The target was a DUF2059 domain-containing protein from Clostridium perfringens.

Target sequence: MRNLNFGDAFQLARVIKKLNLKDELKEIYSGVTEESNEQEIGMDLIYTIFDKATEKQAEQEIYKFLSRPFQIDSKEVENMDLLDVIESFSKLANIEGWKSFLKQVVKLK

Starting minibinder sequence: SEDDDDDEEVLALILLRWLASDDPAEEVPRFIFFFFFVVFEVFEFIDEVEEEGDEENEEERFEKAFAKVMSRRIDRLLRVLEEEEDQ

This is the structural model for those sequences.
Amino acid sequence: MRNLNFGDAFQLARVIKKLNLKDELKEIYSGVTEESNEQEIGMDLIYTIFDKATEKQAEQEIYKFLSRPFQIDSKEVENMDLLDVIESFSKLANIEGWKSFLKQVVKLK
Amino acid sequence: SEDDDDDEEVLALILLRWLASDDPAEEVPRFIFFFFFVVFEVFEFIDEVEEEGDEENEEERFEKAFAKVMSRRIDRLLRVLEEEEDQ
């Protein structure tokens, strides 16, 4: 497994656009307020992507995306259940690296 | 507009809270939320690139554009917060 990078965000966006899921995911974000629970929203986004991809019989596009940072065959990703995917994704998150980058971008100390 | 409450300002506020936080208990959910925020910014960038027909070095160009957009949004939010303090 490797850490997430901007290329992974780019590829996920292309998958979402290819599957025409943009509006459905934006609907989730349109309800965000200062009082919103980020954990609940983040999970809702993940579940919505998998659910909608399955409805469109296109879940293979999600497996291909995940195979990039997981560094395994997309067929092996297909054998993972959703909770295992989420848990693995949390291990890939280079949270400190992403926070450091964003702090430099917004010039916070 | 009151009905259009700036979703971008709310998201920028959430980002600032995350960057200032050292609470490990919620770091992963907050990162997931923010990673999708990055993905949504890519949508805007892809639409612009496709209109211009210039698709070379898209990832590098996006990283620079994203940094510029985020810096602008945070600067705007900080100015709003500073005005509330003075006024």
């Amino acid at each position: 497994m490797r850490n997430l990078n901007f290329g992974d965000a780019f590829q996920l966006a292309r998958v979402i656009k290819k599957l025409n899921l943009k509006d459905e995911l934006k609907e989730i974000y349109s309800g965000v307020t200062e009082e919103s629970n980020e954990q609940e929203i983040g999970m809702d986004l993940i579940y919505t992507i998998f659910d909608k991809a399955t409805e469109k019989q296109a879940e293979q596009e999600i497996y291909k995306f995940l195979s990039r940072p997981f560094q395994i065959d997309s067929k092996e990703v297909e054998n993972m259940d959703l909770l295992d995917v989420i848990e693995s994704f949390s291990k890939l998150a280079n949270i400190e690296g992403w926070k450091s980058f964003l702090k430099q971008v917004v010039k916070l100390k | 507009s009151e009905d259009d409450d700036d979703d971008e300002e709310v998201l920028a506020l959430i980002l600032l809270r995350w960057l200032a936080s050292d609470d490990p208990a919620e770091e992963v959910p907050r990162f997931i939320f923010f990673f999708f925020f990055v993905v949504f910014e890519v949508f805007e960038f892809i639409d612009e690139v496709e209109e211009e027909g210039d698709e070379e070095n898209e990832e590098e160009r996006f990283e620079k554009a994203f940094a510029k957009v985020m810096s602008r949004r945070i600067d705007r939010l900080l100015r709003v917060l500073e005005e509330e303090e003075d006024q």

All structures and binding effects here are model predictions, and experiments might show something different.

The first variant made four swaps in the binder's second helix, E27S, F34Y, V38A and F40V, and was predicted to bind worse. In the parent, the starting design, Glu27 formed a salt bridge with the target's Lys99, while Phe34, Val38 and Phe40 met the target's Leu102, Phe6 and Tyr29, respectively. The variant could not be placed reliably, but losing a charge and shrinking two nonpolar side chains may have loosened the fit.

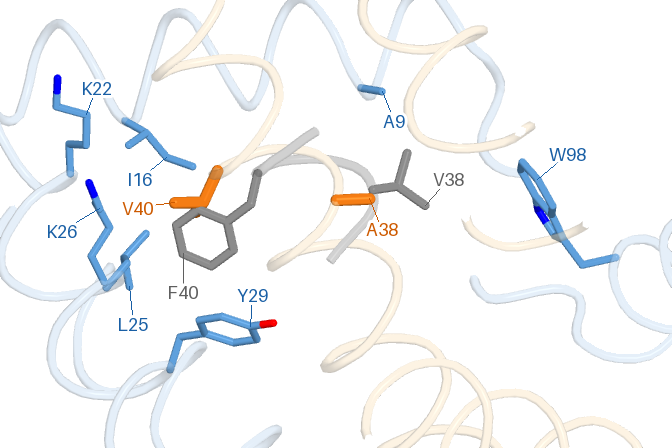
F40V and V38A near target Ala9, Leu25, Lys26 and Tyr29, with old side chains gray, new ones orange and target residues blue. In every panel, a dashed line is a polar contact in that particular model; only those that persist from model to model count as bonds in the text.

P29N and D47N, in the same helix, were disfavored by the calculation. The binder's Pro29 had rested against the target's Gln39, and Asp47 had paired with the target's Lys17 and Lys22. No trustworthy arrangement emerged, although neutral asparagine could not have kept those salt bridges. The parent stayed.

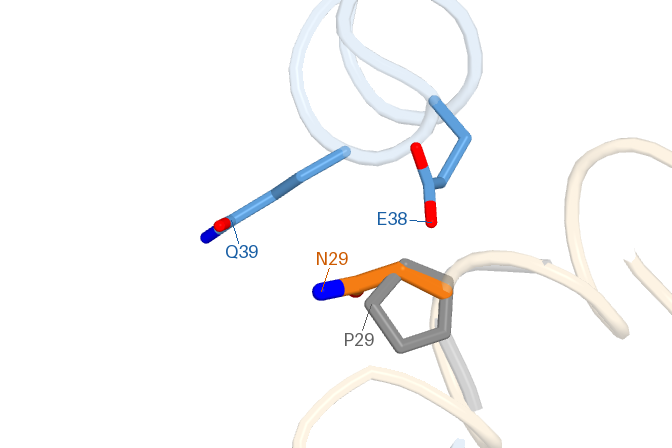
P29N near target Glu38 and Gln39.

Together, L19E, F35V, F36P and V38L were predicted to weaken binding. The binder's Leu19 had reached the target's Leu102, and Phe35 and Phe36 had covered a greasy patch including the target's Leu4, Leu12, Leu45 and Ile49. The new contacts were uncertain. Removing two rings and putting a proline in mid-helix, where it interrupts backbone hydrogen bonding, were plausible causes.

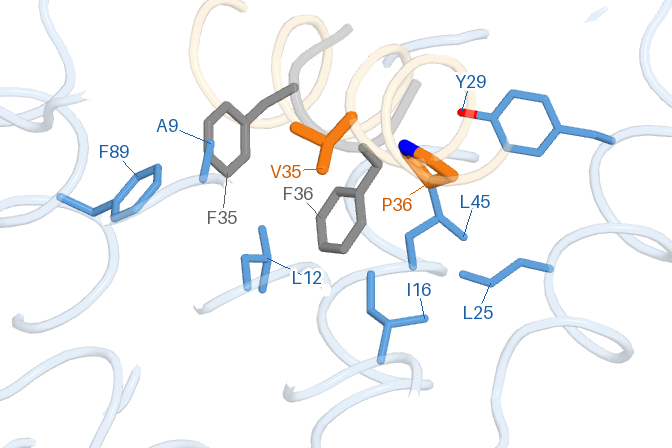
F36P and F35V near target Ala9, Leu12, Tyr29 and Leu45.

L19R with F33Q left predicted binding about the same. In the binder's first helix, Arg19 gave up leucine's contacts around the target's Leu102. In the second, Gln33 touched only the target's Val32, where phenylalanine had also reached Tyr29, Glu38 and Ile41. A new salt bridge from binder Asp7 to target Lys26 may have compensated. Neither swap was kept.

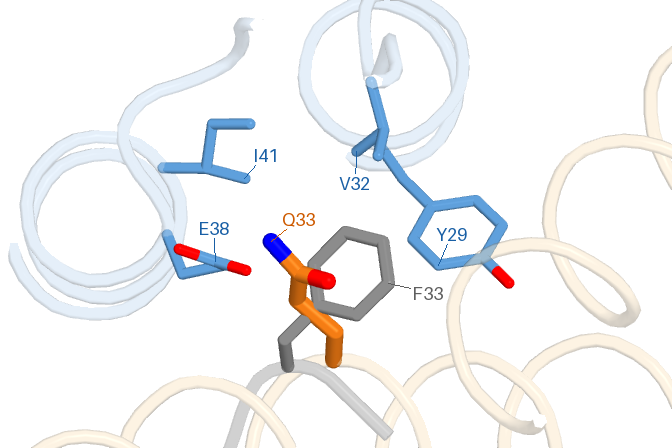
F33Q near target Tyr29, Val32, Glu38 and Ile41.

The variant carrying F31K and F45Y was predicted to bind far worse. The binder's Phe31 had nestled among the target's Leu4, Ala93, Ile95 and Trp98, and Phe45 had touched the target's Phe10. The model could not settle on a complex. Burying a charged lysine in that hydrophobic pocket seemed the likelier problem, though the swaps were not tested apart.

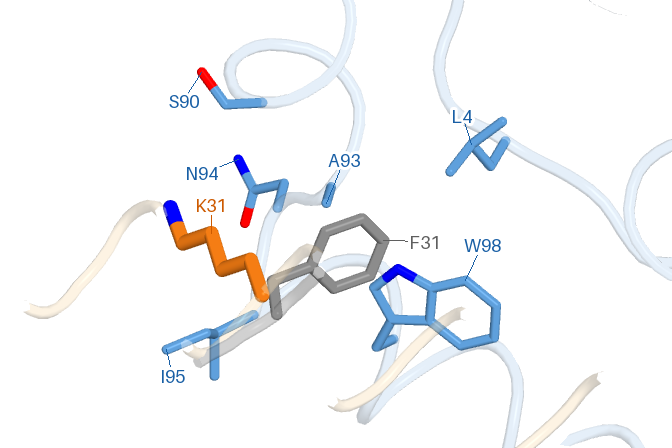
F31K near target Leu4, Ala93, Ile95 and Trp98.

The calculation strongly disfavored L11M, V39F, F43D and I74Q, spread over all three binder helices. Leu11 had touched the target's Tyr29, and Ile74 its Val106. The binder's Val39 and Phe43 had lain along the target helix bearing Ala13 and Ile16. With no dependable placement, the cause remained open: a ring at 39 may have crowded that surface, and aspartate at 43 offered it no nonpolar cover.

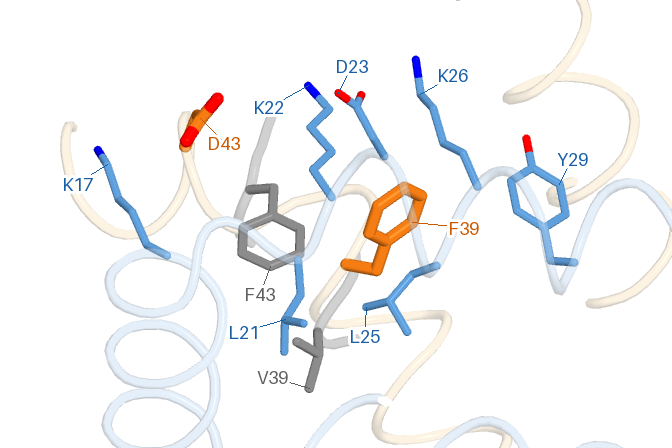
V39F and F43D near target Lys17, Lys22, Leu25 and Tyr29.

L13Q and R30Y were predicted to diminish binding. The binder's Gln13 still touched the target's Glu34, and Tyr30 still touched the target's Glu38, though without arginine's complementary charge. Farther away, binder Leu19 lost its hold on target Leu102, Lys103 and Leu108, which hinted that the first helix had shifted.

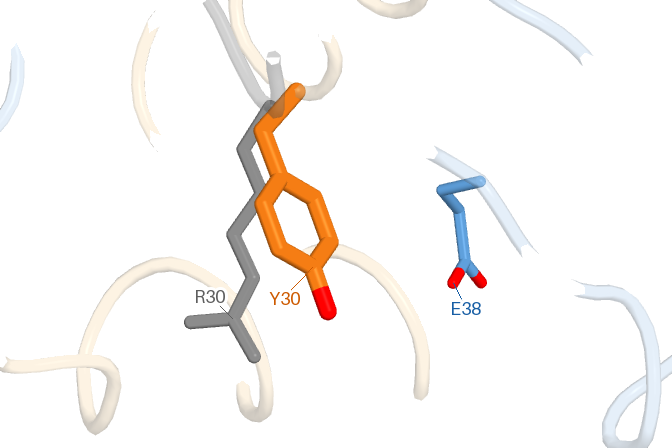
R30Y beside target Glu38.

The pair L15E and F43L was predicted to boost binding. Position 15, in the binder's first helix, only grazed the target's Leu102 before and after. Leu43 kept phenylalanine's contacts with the target's Ala13, Ile16, Lys17 and Lys22. Meanwhile, binder Glu44 gained a salt bridge to target Lys22, and binder Phe62 reached target Ala13. The smaller leucine may have let its neighbors settle closer. This variant became the parent.

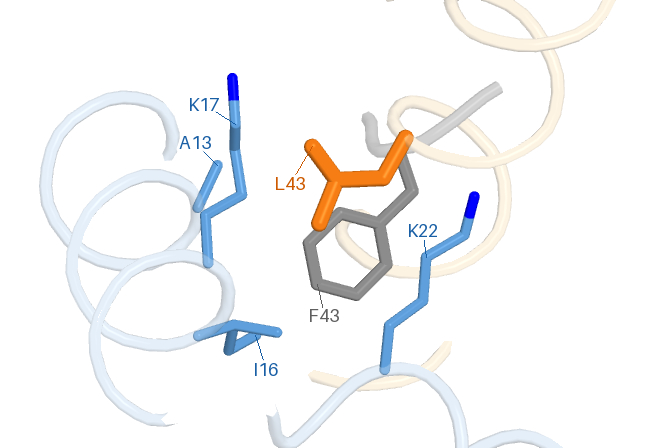
F43L near target Ala13, Ile16, Lys17 and Lys22.

With V39L, F40I, E44T and I74L, predicted binding hardly moved. The binder's Leu39 traded the target's Ala9 and Ala13 for Ile16, and Ile40 stayed against the target's Leu25 but lost Tyr29. Thr44 gave up the salt bridge to target Lys22, and Leu74 left target Val105. These sites apparently tolerated modest changes, but the parent was retained.

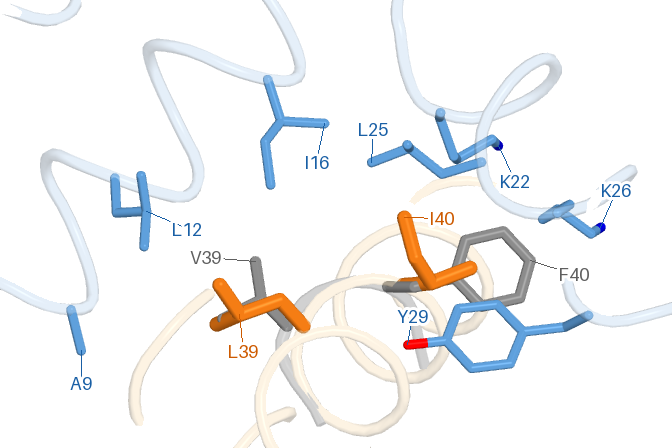
F40I and V39L near target Leu12, Ile16, Leu25 and Tyr29.

E9R combined with E44Q was favored by the calculation. Position 9, in the binder's first helix, made no lasting contact as either residue. Gln44 replaced the salt bridge to the target's Lys22 with a hydrogen bond, so a long, neutral polar side chain seemed sufficient there. The contacts did not explain the gain, though both swaps made a very acidic binder less negative. Both were carried forward.

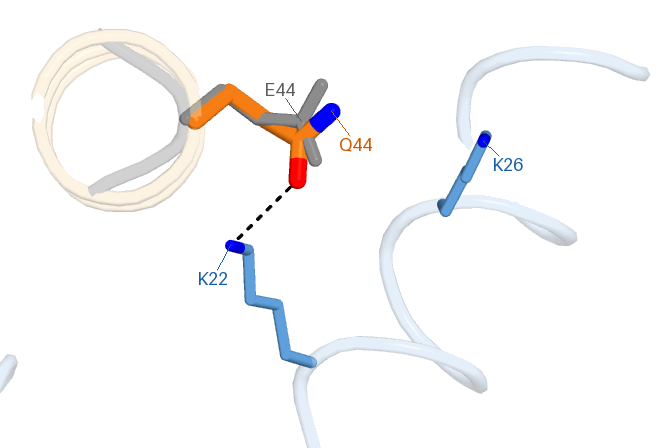
E44Q near target Lys22 and Lys26.

V10I and E26D made no clear difference to predicted binding. The binder's Ile10 lay against the target loop of Val32, Thr33 and Glu34, just as valine had. Asp26, in the loop before the binder's second helix, kept the contact with the target's Gln39. These conservative swaps were not adopted.

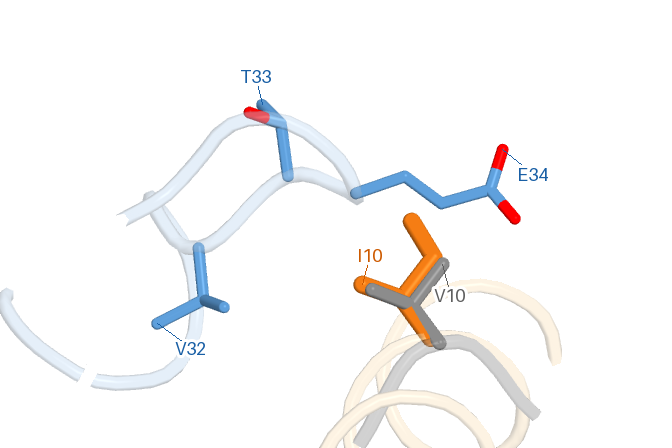
V10I near target Val32, Thr33 and Glu34.

A variant with D7Q, I14N, F33L and F40Y was predicted to strengthen binding. In the binder's first helix, Asp7 had lacked a stable partner, whereas Gln7 hydrogen-bonded to the backbone of the target's Tyr29 and Val32. Ile14 had simply leaned on the target's Glu38, whereas Asn14 hydrogen-bonded to it and to the backbone of target Thr33. Amide side chains can both donate and accept hydrogen bonds, which probably suited this exposed stretch of backbone.

In the second helix, Leu33 kept the target's Glu38 and Ile41 but released Tyr29 and Val32, while Tyr40 preserved phenylalanine's contacts. The gain came despite binder Glu27 approaching the like-charged target Glu96. No single swap could be credited, and all four entered the parent.

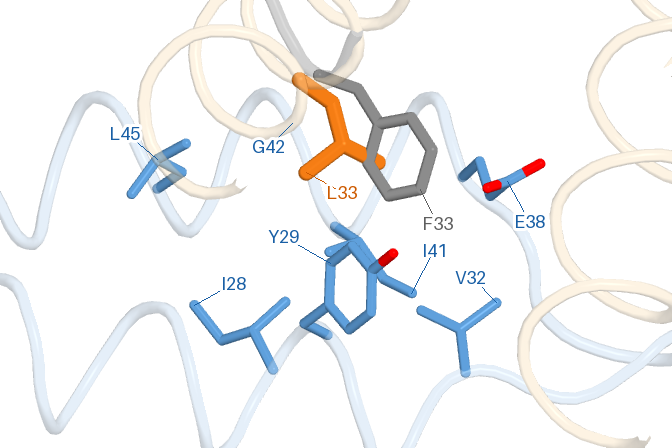
F33L near target Tyr29, Val32, Glu38 and Ile41.

Binding was predicted to weaken with L11I, E15V, E63R and R76Q. The binder's Ile11 kept leucine's contacts with the target's Tyr29 and Val32. In the third helix, Arg63 lost glutamate's contact with the target's Phe6, and positions 15 and 76 lost only glancing contacts. Binder Val39 and Phe66 also slipped from target Ile16 and Ala9, so several small losses may have added up.

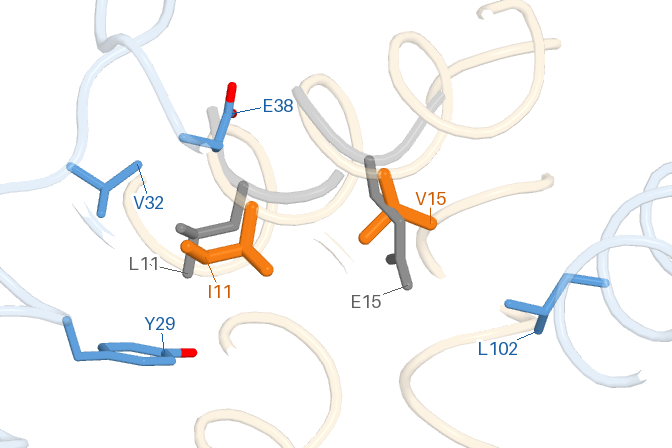
L11I and E15V near target Tyr29, Val32, Glu38 and Leu102.

The variant with V28F and I32V, a turn apart in the binder's second helix, was predicted to bind about as well as the parent. Phe28 added the target's Ile46 and Phe89 to valine's partners, Ile86 and Ser90, while the shorter Val32 lost target Phe89. Growth at one position may have offset shrinkage at the other. The parent stood.

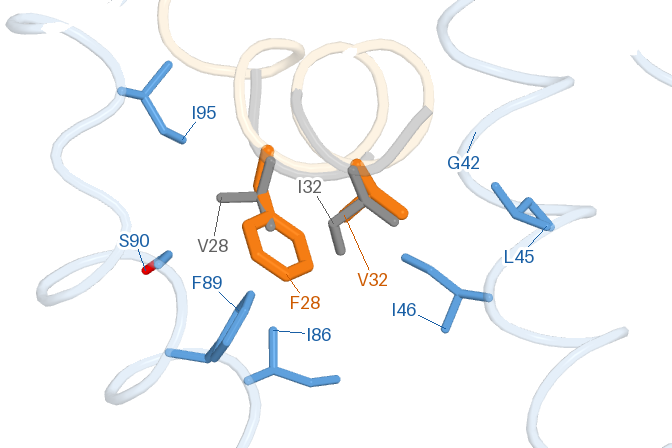
V28F and I32V near target Ile46, Ile86, Phe89 and Ser90.

Q7R plus L19A was predicted to bind worse. The binder's Arg7 still hydrogen-bonded to the target backbone, now at Ser30 and Val32. Ala19 kept the target's Leu102 but lost Lys99 and a backbone hydrogen bond with Lys103, and binder Asn14 lost its bond to target Glu38. Since Arg19 had earlier been tolerated without contacts, lost packing at 19 was at best a partial explanation.

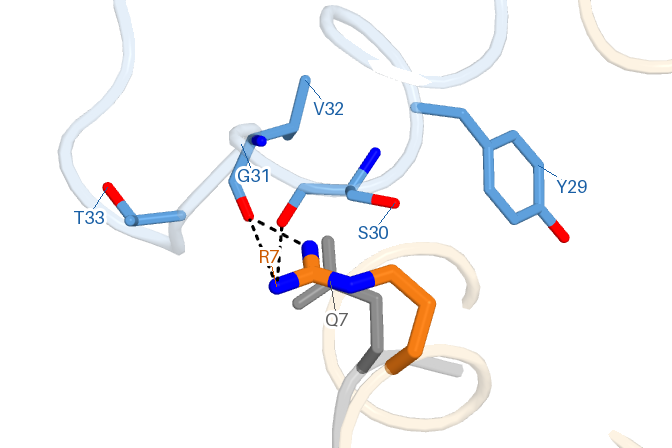
Q7R near target Tyr29, Ser30 and Val32.

N14H, F37R, F66K and L81M were predicted to diminish binding sharply. The binder's His14 kept asparagine's hydrogen bonds, and Met81 stayed on the target's Val106. However, Arg37 lost phenylalanine's contacts with the target's Ile28 and Val32, and Lys66 lost the target's Ala9. Replacing two rings with charges on nonpolar surfaces was the most plausible cost.

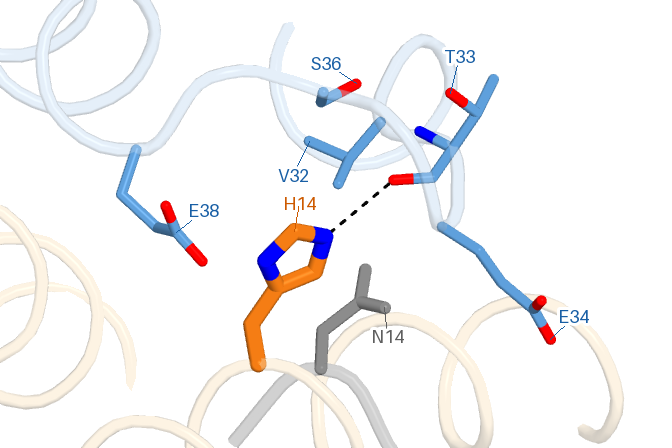
N14H near target Thr33, Ser36 and Glu38.

The set P29F, E41K, F62A and L81H was also heavily disfavored by the calculation. The binder's Phe29 additionally reached the target's Ile86, and His81 hydrogen-bonded to the backbone of target Val106. But Lys41 lost glutamate's hydrogen bond to the target's Tyr29, and Ala62 no longer reached the target's Ala9 or Ala13. Binder residues 14, 18 and 19 also lost hydrogen bonds, suggesting a wider disturbance. The parent was unchanged.

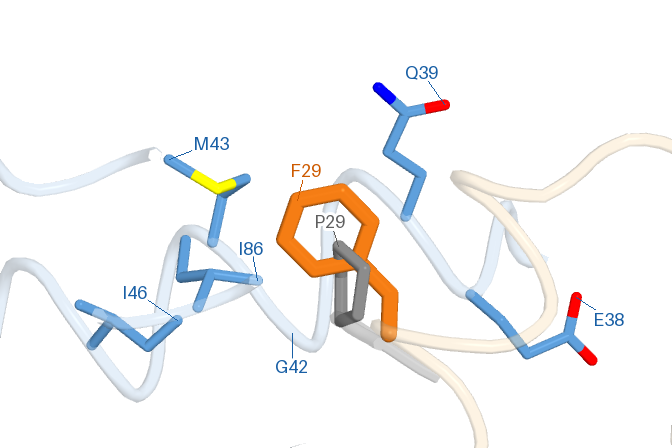
P29F near target Gln39, Gly42, Met43 and Ile86.

The best design therefore carried D7Q, E9R, I14N, L15E, F33L, F40Y, F43L and E44Q. It was predicted to bind far better than the start, with a confidently modelled interface.

Final sequence: SEDDDDQERVLALNELRWLASDDPAEEVPRFILFFFFVVYEVLQFIDEVEEEGDEENEEERFEKAFAKVMSRRIDRLLRVLEEEEDQ

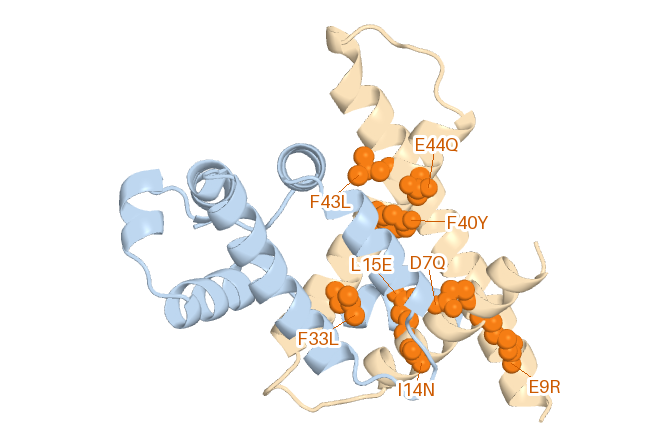
The final complex, with the target pale blue, the binder pale orange and the side chains that differ from the start as orange spheres.

Because swaps always came in groups, the lessons for individual positions were inferences. The predictions favored a hydrophobic second helix at the heart of the interface: Phe31 against the target's Ile95 and Trp98, Phe35 and Phe36 against its Leu12, and Phe37 against its Ile28 and Tyr29. They favored medium-sized aliphatic residues at binder positions 33, 39 and 43, a large uncharged side chain at 40, and proline at 29. From the third helix, binder Phe62 and Phe66 covered the target's Phe6, Ala9 and Phe10 between them.

Around that core, the predictions favored polar partners: binder Gln7 and Asn14 for the target backbone from Tyr29 to Thr33, Arg30 for target Glu38, Glu41 for target Tyr29, and Gln44 and Asp47 for target Lys22. They disfavored variants that put charges at binder positions 31, 37, 43 or 66, a proline at 36, a bulky ring at 29 or 39, or alanine in place of Phe62.